# Tuning a minibinder against a plant sugar transferase domain

The starting design was a 74-residue minibinder that laid one strand alongside a strand of its target and rested its first helix against a target helix. That target was a nucleotide-diphospho-sugar transferase domain-containing protein from Pentapetalae. All structures and binding outcomes here were computed, not measured.

Target sequence: MWLRDPFERFFKEADFQIACDYFKGNPYDRKNNPNGGFTYVRSNTRSINFYKFWYFSRWAHPGLHDQDVLNLIKFDPFINRIGLKMVFLDTAYFGGFCQPSRDLDLVCTMHANCCVGLHNKINDLTILLDQDWKTYMQQHEQPTLNSSTNSTTTHASWTVPQNCSR

Starting binder: MSEKLDIENLSAEDFKEDKLEVVEKIFEEAKKNGSDYLIFEADGDDLTIYVQFDGKIYKIRITEDKVTIEVEER

Computed backbone of the complex, before any changes:
């Protein structure tokens, strides 16, 4: 779900940038928990070689999802050997259902990660867009016509995840 | 004789046959056309690829049984 243009939040110098299920505070820390559902990849040889490495590593780990495989190989010496610049994107801008963005002024994308079942994902994405984001946008669109908008108003916030938190 | 990938006419059958090969060809075509990046979105079995060609952003959505391509201006 793209809510705001994310392009200024990408690291221009990085080859492989991935959203997080859980962001621990340092975008260069490979201990961050990646979200395999969103990646920004530069079109270069390093990125192609890493993507191949990730794809073929799945055969060495039958039964693991691509995100689980990534969690294993992100520490592999191959990454340093090819000179790949790997970055983990802050959930403040690239949020999801494991770690929702707290500040709707900052959020760019929201992904239905950490959620089992298509029905649950559709339910919570609908609430996200039609209720949570719509409320935020309505408050944002009436700055000058509302003479009572000073510091006493309730700030819009996420009610999601709901079905996905079960 | 190798066949060149036609990104604008990709099909779900192309992805089922060899997903890695199709992704590799998208990377190669992006590089040849001066594209600096690709964005991958995955949601269950659905994959969306955003790639820049010729000053336009192509949104390639791949589901189990179809490929949809949308074009957006930068």

The binder's Asp36, Leu38, Phe40 and Ala42 formed backbone hydrogen bonds with target Ser43, Val41, Thr39 and Gly37, respectively. Between these rungs, binder Ile39 nestled among the target's aromatic rings. On the helix, binder Leu20, Val23 and Phe27 covered a largely hydrophobic surface.

Each candidate was built on the best design so far, called the reference, and compared with it. Every swap was in the binder.

## 1. p.Leu38Phe/p.Glu41Trp

Per the model, binding after p.Leu38Phe/p.Glu41Trp moved sharply downward relative to the reference. On the binder's first strand, Leu38 had paired with target Val41, while Glu41 had hydrogen-bonded to target Trp2 and His111 and leaned on target Phe38. The candidate could not be placed reliably, and neither swap could be blamed alone.

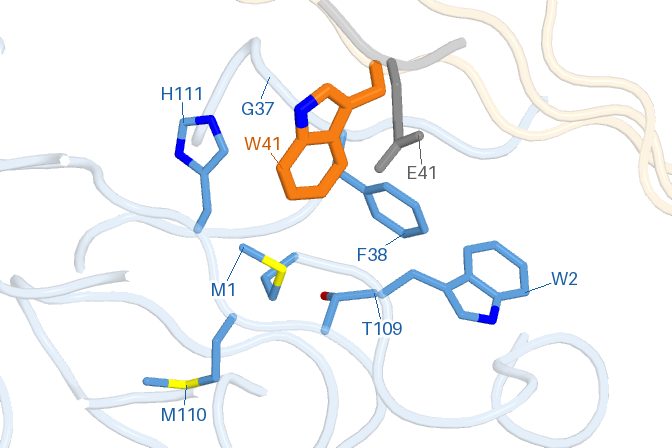
The p.Glu41Trp swap, with the old side chain in gray, the new one in orange, and target residues including Trp2, Phe38 and His111 in blue. Only one of the repeated predictions is pictured each time, with dashes for its possible hydrogen bonds; the description keeps to bonds found in a majority of the models.

## 2. p.Glu41Phe

Introducing p.Glu41Phe into the binder greatly lowered its predicted affinity for the target. Again, no dependable bound arrangement emerged. Phenylalanine cannot replace glutamate's hydrogen bonds to target Trp2 and His111, which suggested that this strand position needed a polar group.

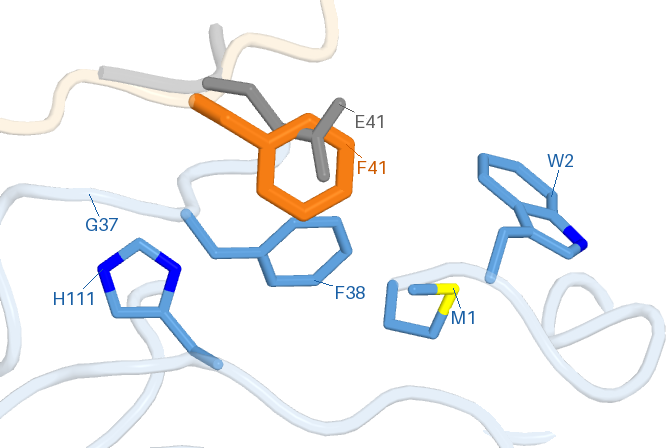
The p.Glu41Phe swap beside target Trp2, Phe38 and His111.

## 3. p.Val23Trp

For this binder, p.Val23Trp hindered predicted binding. Valine had rested against target Tyr51 from the first helix, whereas tryptophan found no lasting partner. The large indole probably fitted poorly where a compact side chain had sat.

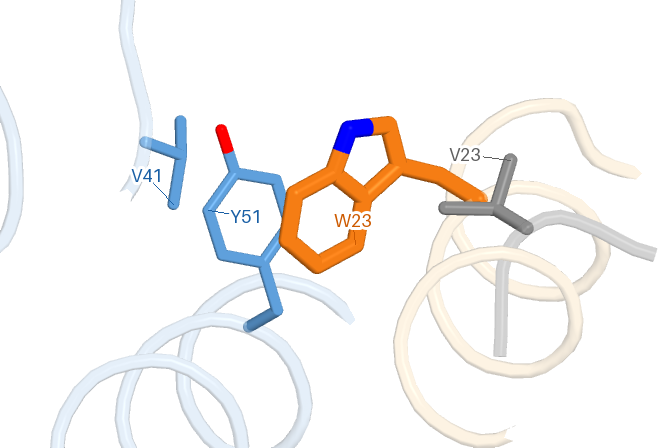
The p.Val23Trp swap with target Val41 and Tyr51.

## 4. p.Tyr37Pro

With p.Tyr37Pro, the modelled complex seemed far more loosely bound. Binder Tyr37 had touched target Phe7 and Tyr40, with its backbone hydrogen-bonded to target Ser43. The proline version had no convincing position on the target. Proline lacks an amide hydrogen and restricts the backbone, so it may have distorted the start of the pairing strand.

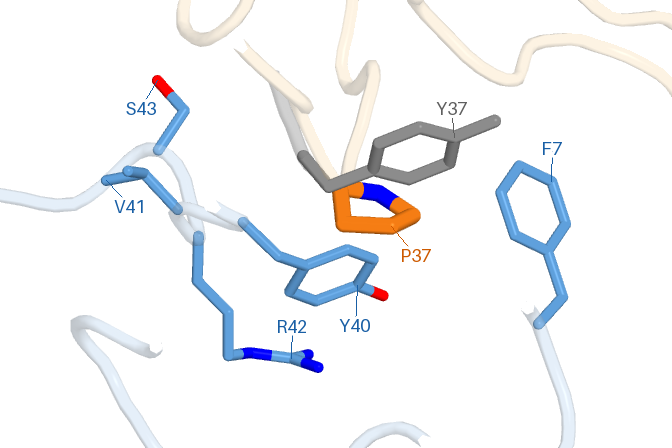
The p.Tyr37Pro swap near target Phe7, Tyr40 and Ser43.

## 5. p.Phe40Tyr/p.Glu41Val

The pair p.Phe40Tyr/p.Glu41Val was predicted to leave the binder holding the target less tightly. Binder Tyr40 preserved the backbone pairing with target Thr39, but its packing shifted from target Val41 to Thr39. Binder Val41 still met target Phe38 but gave up the hydrogen bonds to Trp2 and His111.

Binder Tyr37 and Ile39 also lost touch with target Phe7, although the helix picked up some contacts. The missing hydrogen bonds were a plausible cause, but the two swaps were not separated.

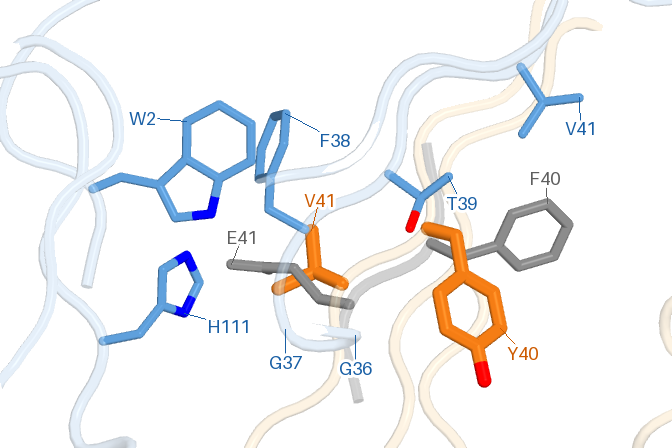
The p.Phe40Tyr/p.Glu41Val swaps with target Trp2, Phe38, Thr39, Val41 and His111.

## 6. p.Leu38Thr/p.Gly44Glu

The thing to know about p.Leu38Thr/p.Gly44Glu was that it weakened the predicted interaction. Binder Leu38 had bonded to target Val41 through its backbone, and binder Gly44, in a loop, had only grazed target Lys121. With no trustworthy placement for the candidate, the contacts did not explain the loss. The starting design remained the reference.

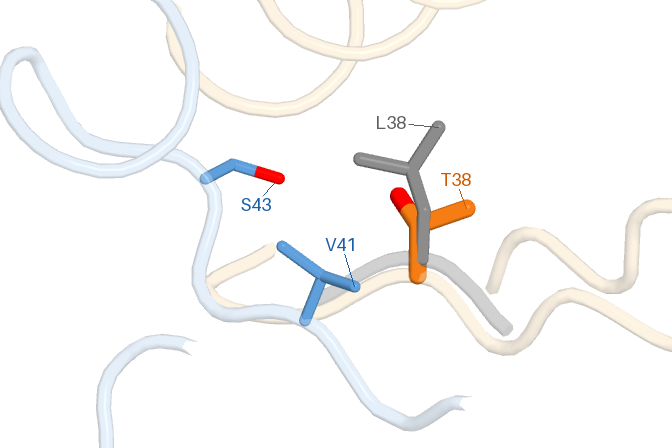
The p.Leu38Thr swap beside target Val41 and Ser43.

## 7. p.Phe27Leu

Per the model, binding after p.Phe27Leu moved upward. From the binder's helix, phenylalanine had touched target Val41 and Ile48. Leucine kept both and also reached Ser43 and Tyr51. Binder Asp18 gained contact with target Tyr55 and a salt bridge to Arg58, while binder Leu20 traded target Phe56 for Trp54.

There were losses too, including the salt bridge from binder Glu24 to target Lys52. On balance, the smaller, more flexible side chain may have let the helix settle better. This candidate became the reference.

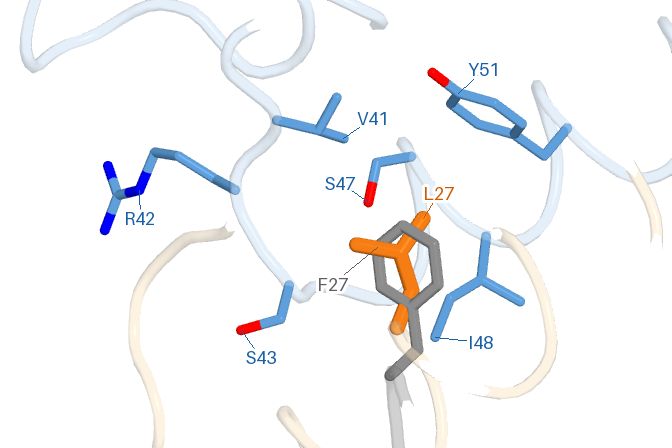
The p.Phe27Leu swap among target Val41, Ser43, Ile48 and Tyr51.

## 8. p.Leu38Ala/p.Glu41Tyr

Introducing p.Leu38Ala/p.Glu41Tyr kept the predicted affinity about the same. Binder Ala38 maintained the backbone pairing with target Val41. Binder Tyr41 lay against target Trp2, Phe38 and His111 and hydrogen-bonded to the backbone of Met1. A ring could therefore fit here, at least in this setting, perhaps because it carried a hydroxyl. Neither swap was kept.

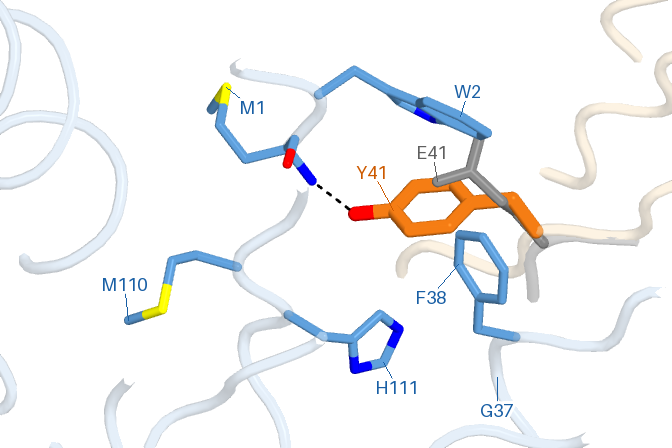
The p.Glu41Tyr swap with target Met1, Trp2, Phe38 and His111.

## 9. p.Glu28Lys

For this binder, p.Glu28Lys was roughly neutral for computed binding. This helix position still touched target Ile48, but its salt bridge to target Lys52 became a meeting of like charges. Binder Glu24 regained its own bridge to that lysine, possibly compensating. The reference stood.

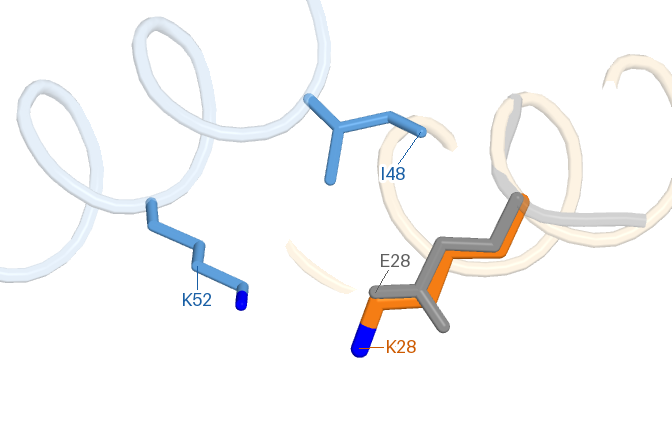
The p.Glu28Lys swap facing target Ile48 and Lys52.

## 10. p.Asp36Leu

With p.Asp36Leu, the modelled complex seemed more tightly bound. This loop residue surrendered a salt bridge to target Arg42 while retaining its backbone bonds to Ser43. Elsewhere, binder Leu27 reached target Ser47, binder Lys31 hydrogen-bonded to target Thr45, and binder Tyr37 bonded to the backbone of target Lys12, though some other contacts disappeared.

Leucine itself gained no partner, so the benefit was probably indirect, perhaps a repositioning of the loop. The swap joined p.Phe27Leu in the reference.

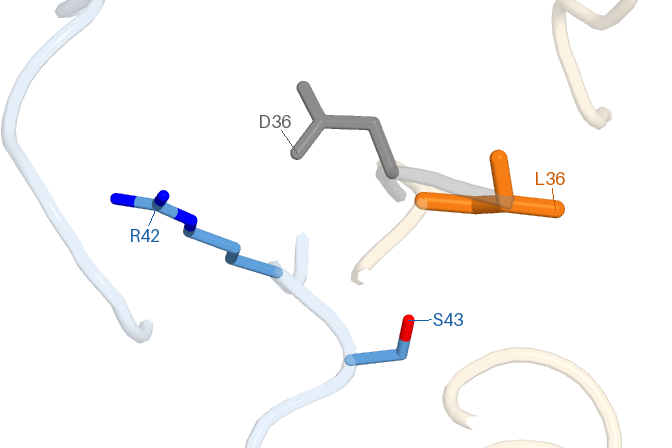
The p.Asp36Leu swap next to target Arg42 and Ser43.

## 11. p.Lys31Ser

By prediction, p.Lys31Ser left the binder holding the target about as tightly. From the helix, lysine had touched target Ser43, Asn44 and Ile48 and bonded to Thr45, whereas serine reached only Ser43. Those extra contacts apparently contributed little. The swap was not carried forward.

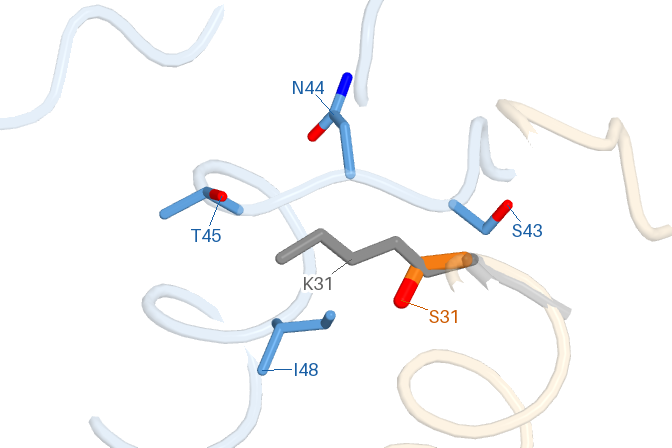
The p.Lys31Ser swap with target Ser43, Asn44, Thr45 and Ile48.

## 12. p.Ile26Val

The point about p.Ile26Val was that it left the predicted interaction essentially alone. Neither side chain at this helix position made lasting contact with the target, which likely explained why removing one carbon mattered so little. The reference kept isoleucine.

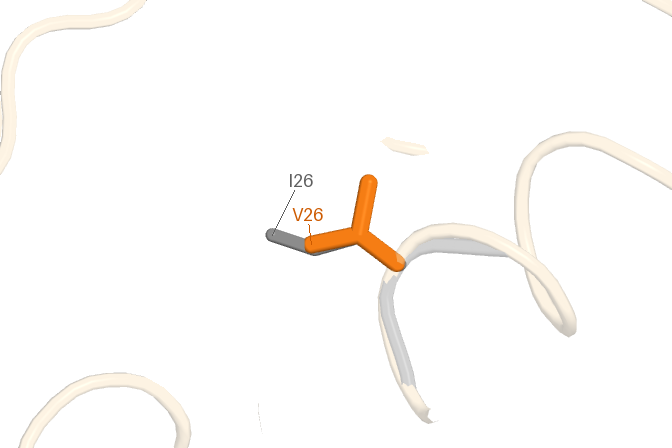
The p.Ile26Val swap, with no target residue near enough to draw.

## 13. p.Leu38Lys/p.Glu41Leu

Per the model, binding after p.Leu38Lys/p.Glu41Leu moved steeply downward. Binder Leu38 had paired with target Val41, and binder Glu41 had hydrogen-bonded to target Trp2 while touching Phe38. The candidate had no reliable docking arrangement. Losing the polar group at 41 fitted the earlier pattern, although the new charge at 38 could also have been responsible. Both swaps were dropped.

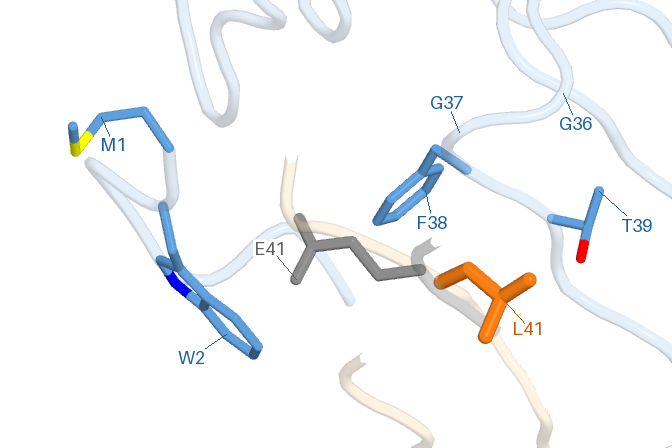
The p.Glu41Leu swap near target Met1, Trp2 and Phe38.

## 14. p.Ser35Glu/p.Ile57Leu

Introducing p.Ser35Glu/p.Ile57Leu raised the binder's predicted affinity. In the binder's loop, Ser35 had hydrogen-bonded to target Arg42 and the backbone of Ser43. Glutamate formed salt bridges with target Arg42 and Arg46 and a hydrogen bond to Asn44, despite approaching the like charge of target Asp15.

On the binder's third strand, residue 57 touched target Phe7 both before and after. The new charge pairing looked the likelier cause, but neither swap was tested alone. Both entered the reference.

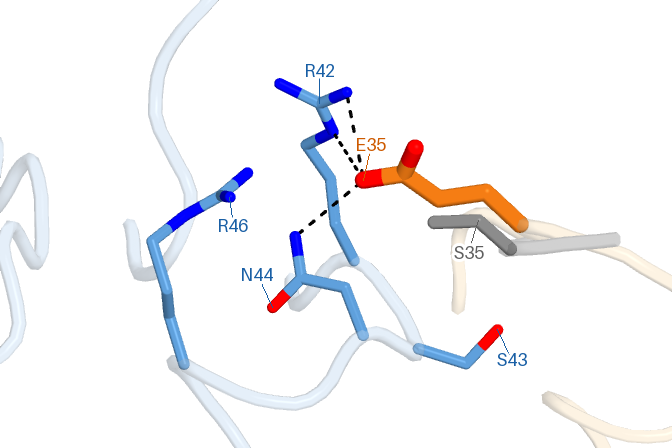
The p.Ser35Glu swap among target Arg42, Ser43, Asn44 and Arg46.

## 15. p.Leu20Ile

For this binder, p.Leu20Ile made little difference to predicted binding. Both isomers reached from the helix to target Tyr51, Trp54, Tyr55 and Asp66, suggesting that this mostly aromatic patch accepted either branching pattern. Leucine stayed.

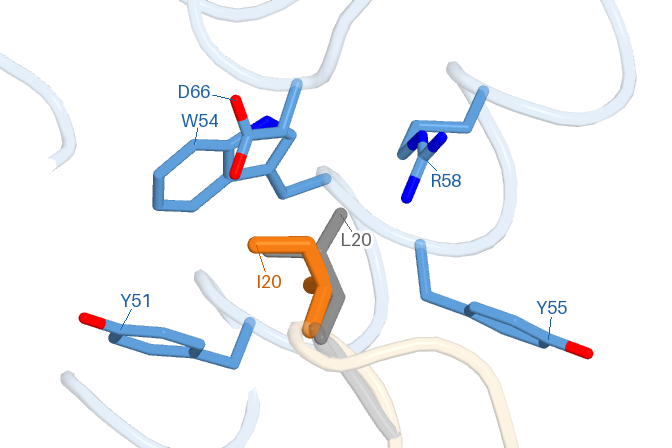
The p.Leu20Ile swap against target Tyr51, Trp54, Tyr55 and Asp66.

## 16. p.Tyr37Gln

With p.Tyr37Gln, the modelled complex seemed about as tightly bound. Like tyrosine, glutamine lay against target Tyr40 and Arg42, though its hydrogen bond went to Tyr40 instead of Arg42. The ring appeared dispensable, which supported a backbone explanation for the earlier proline result. The reference did not change.

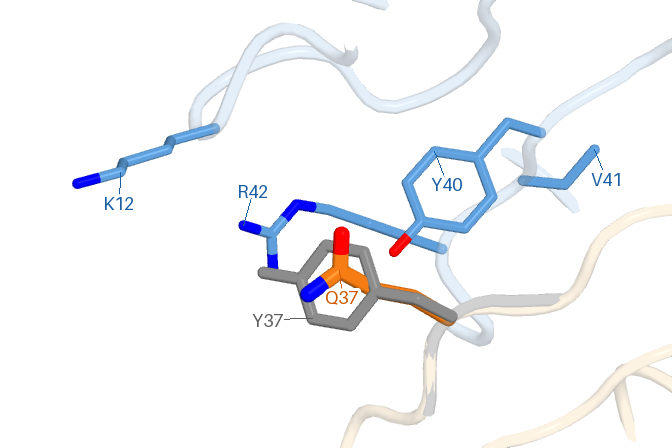
The p.Tyr37Gln swap beside target Tyr40 and Arg42.

## 17. p.Leu20Ile/p.Tyr37Gln

Together, p.Leu20Ile/p.Tyr37Gln left the binder's predicted grip about as tight as before. Binder Ile20 kept leucine's partners, while binder Gln37 bonded to target Tyr40 but no longer touched Arg42. Two individually neutral swaps stayed neutral in combination, and the pair was set aside.

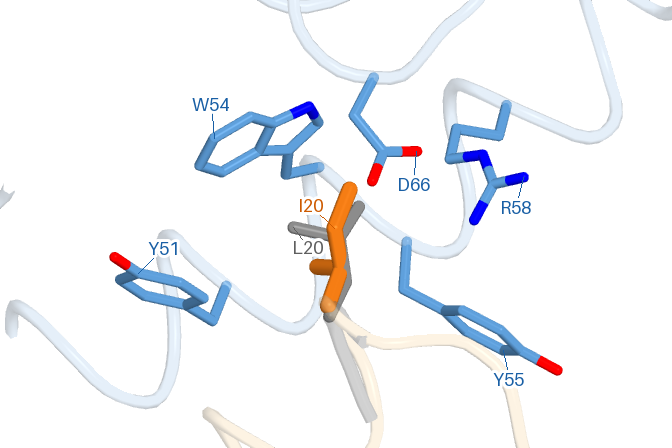
The p.Leu20Ile swap with target Tyr51, Trp54, Tyr55, Arg58 and Asp66.

## 18. p.Glu28Lys/p.Tyr37Gln

The thing to know about p.Glu28Lys/p.Tyr37Gln was that it left the computed interaction much as it was. Binder Gln37 again bonded to target Tyr40, and binder Lys28 again sat near the like charge of target Lys52. This time binder Glu24 gained no replacement salt bridge, so pairing with that lysine seemed to matter little. Neither swap was retained.

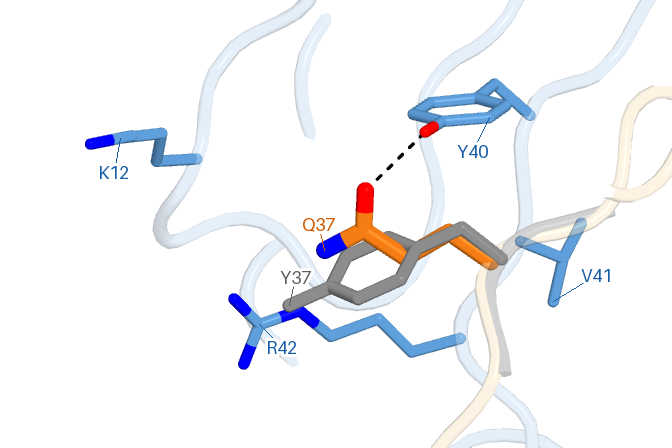
The p.Tyr37Gln swap with target Lys12, Tyr40, Val41 and Arg42.

## 19. p.Lys31Ser

Per the model, binding after p.Lys31Ser, now made on the newer reference, moved neither clearly up nor down. Serine kept target Ser43 but lost Asn44 and Ile48, and binder Leu27 also slipped off target Ile48. Once more the long side chain appeared optional, and the reference stood.

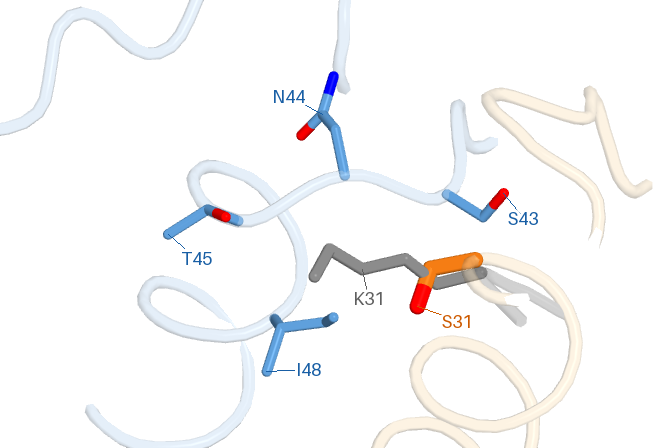
The p.Lys31Ser swap near target Ser43, Asn44 and Ile48.

## The resulting design and what the target favored

The best design was candidate 14, which carried p.Phe27Leu/p.Ser35Glu/p.Asp36Leu/p.Ile57Leu. Its predicted binding was far better than that of the starting design, and its interface was modelled with confidence.

Final binder: MSEKLDIENLSAEDFKEDKLEVVEKILEEAKKNGELYLIFEADGDDLTIYVQFDGKLYKIRITEDKVTIEVEER

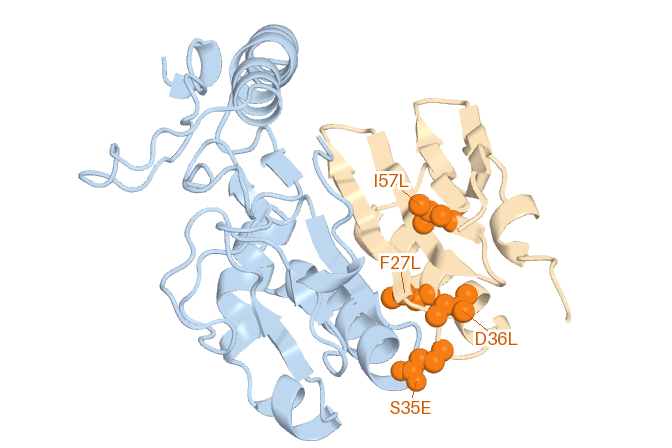
The whole final complex, with the target in pale blue, the binder in pale orange, and side chains that differ from the start as orange spheres.

The predictions favored a binder whose backbone at 36, 38, 40 and 42 paired with the target from Ser43 to Gly37. Binder Ile39, never varied, sat among target Trp2, Phe7, Phe10, Phe38 and Tyr40. Binder position 41 appeared to need a side chain capable of hydrogen bonding: glutamate served, as did tyrosine when accompanied by alanine at 38. Position 37 accepted tyrosine or glutamine.

On the binder's helix, the predictions favored modestly sized aliphatic side chains around target Tyr51: leucine or isoleucine at 20, valine at 23 and leucine at 27. Positions 26, 28 and 31 tolerated the swaps tried. In the loop, leucine was preferred to aspartate at 36, and glutamate at 35, facing target Arg42 and Arg46, was favored together with leucine at 57 on the third strand.

The predictions argued against proline at binder position 37, tryptophan at 23 and purely hydrophobic side chains at 41. They also gave reason for caution with tryptophan at 41, tyrosine at 40, glutamate at 44, and phenylalanine, threonine or lysine at 38, although each of these was seen only as part of a pair.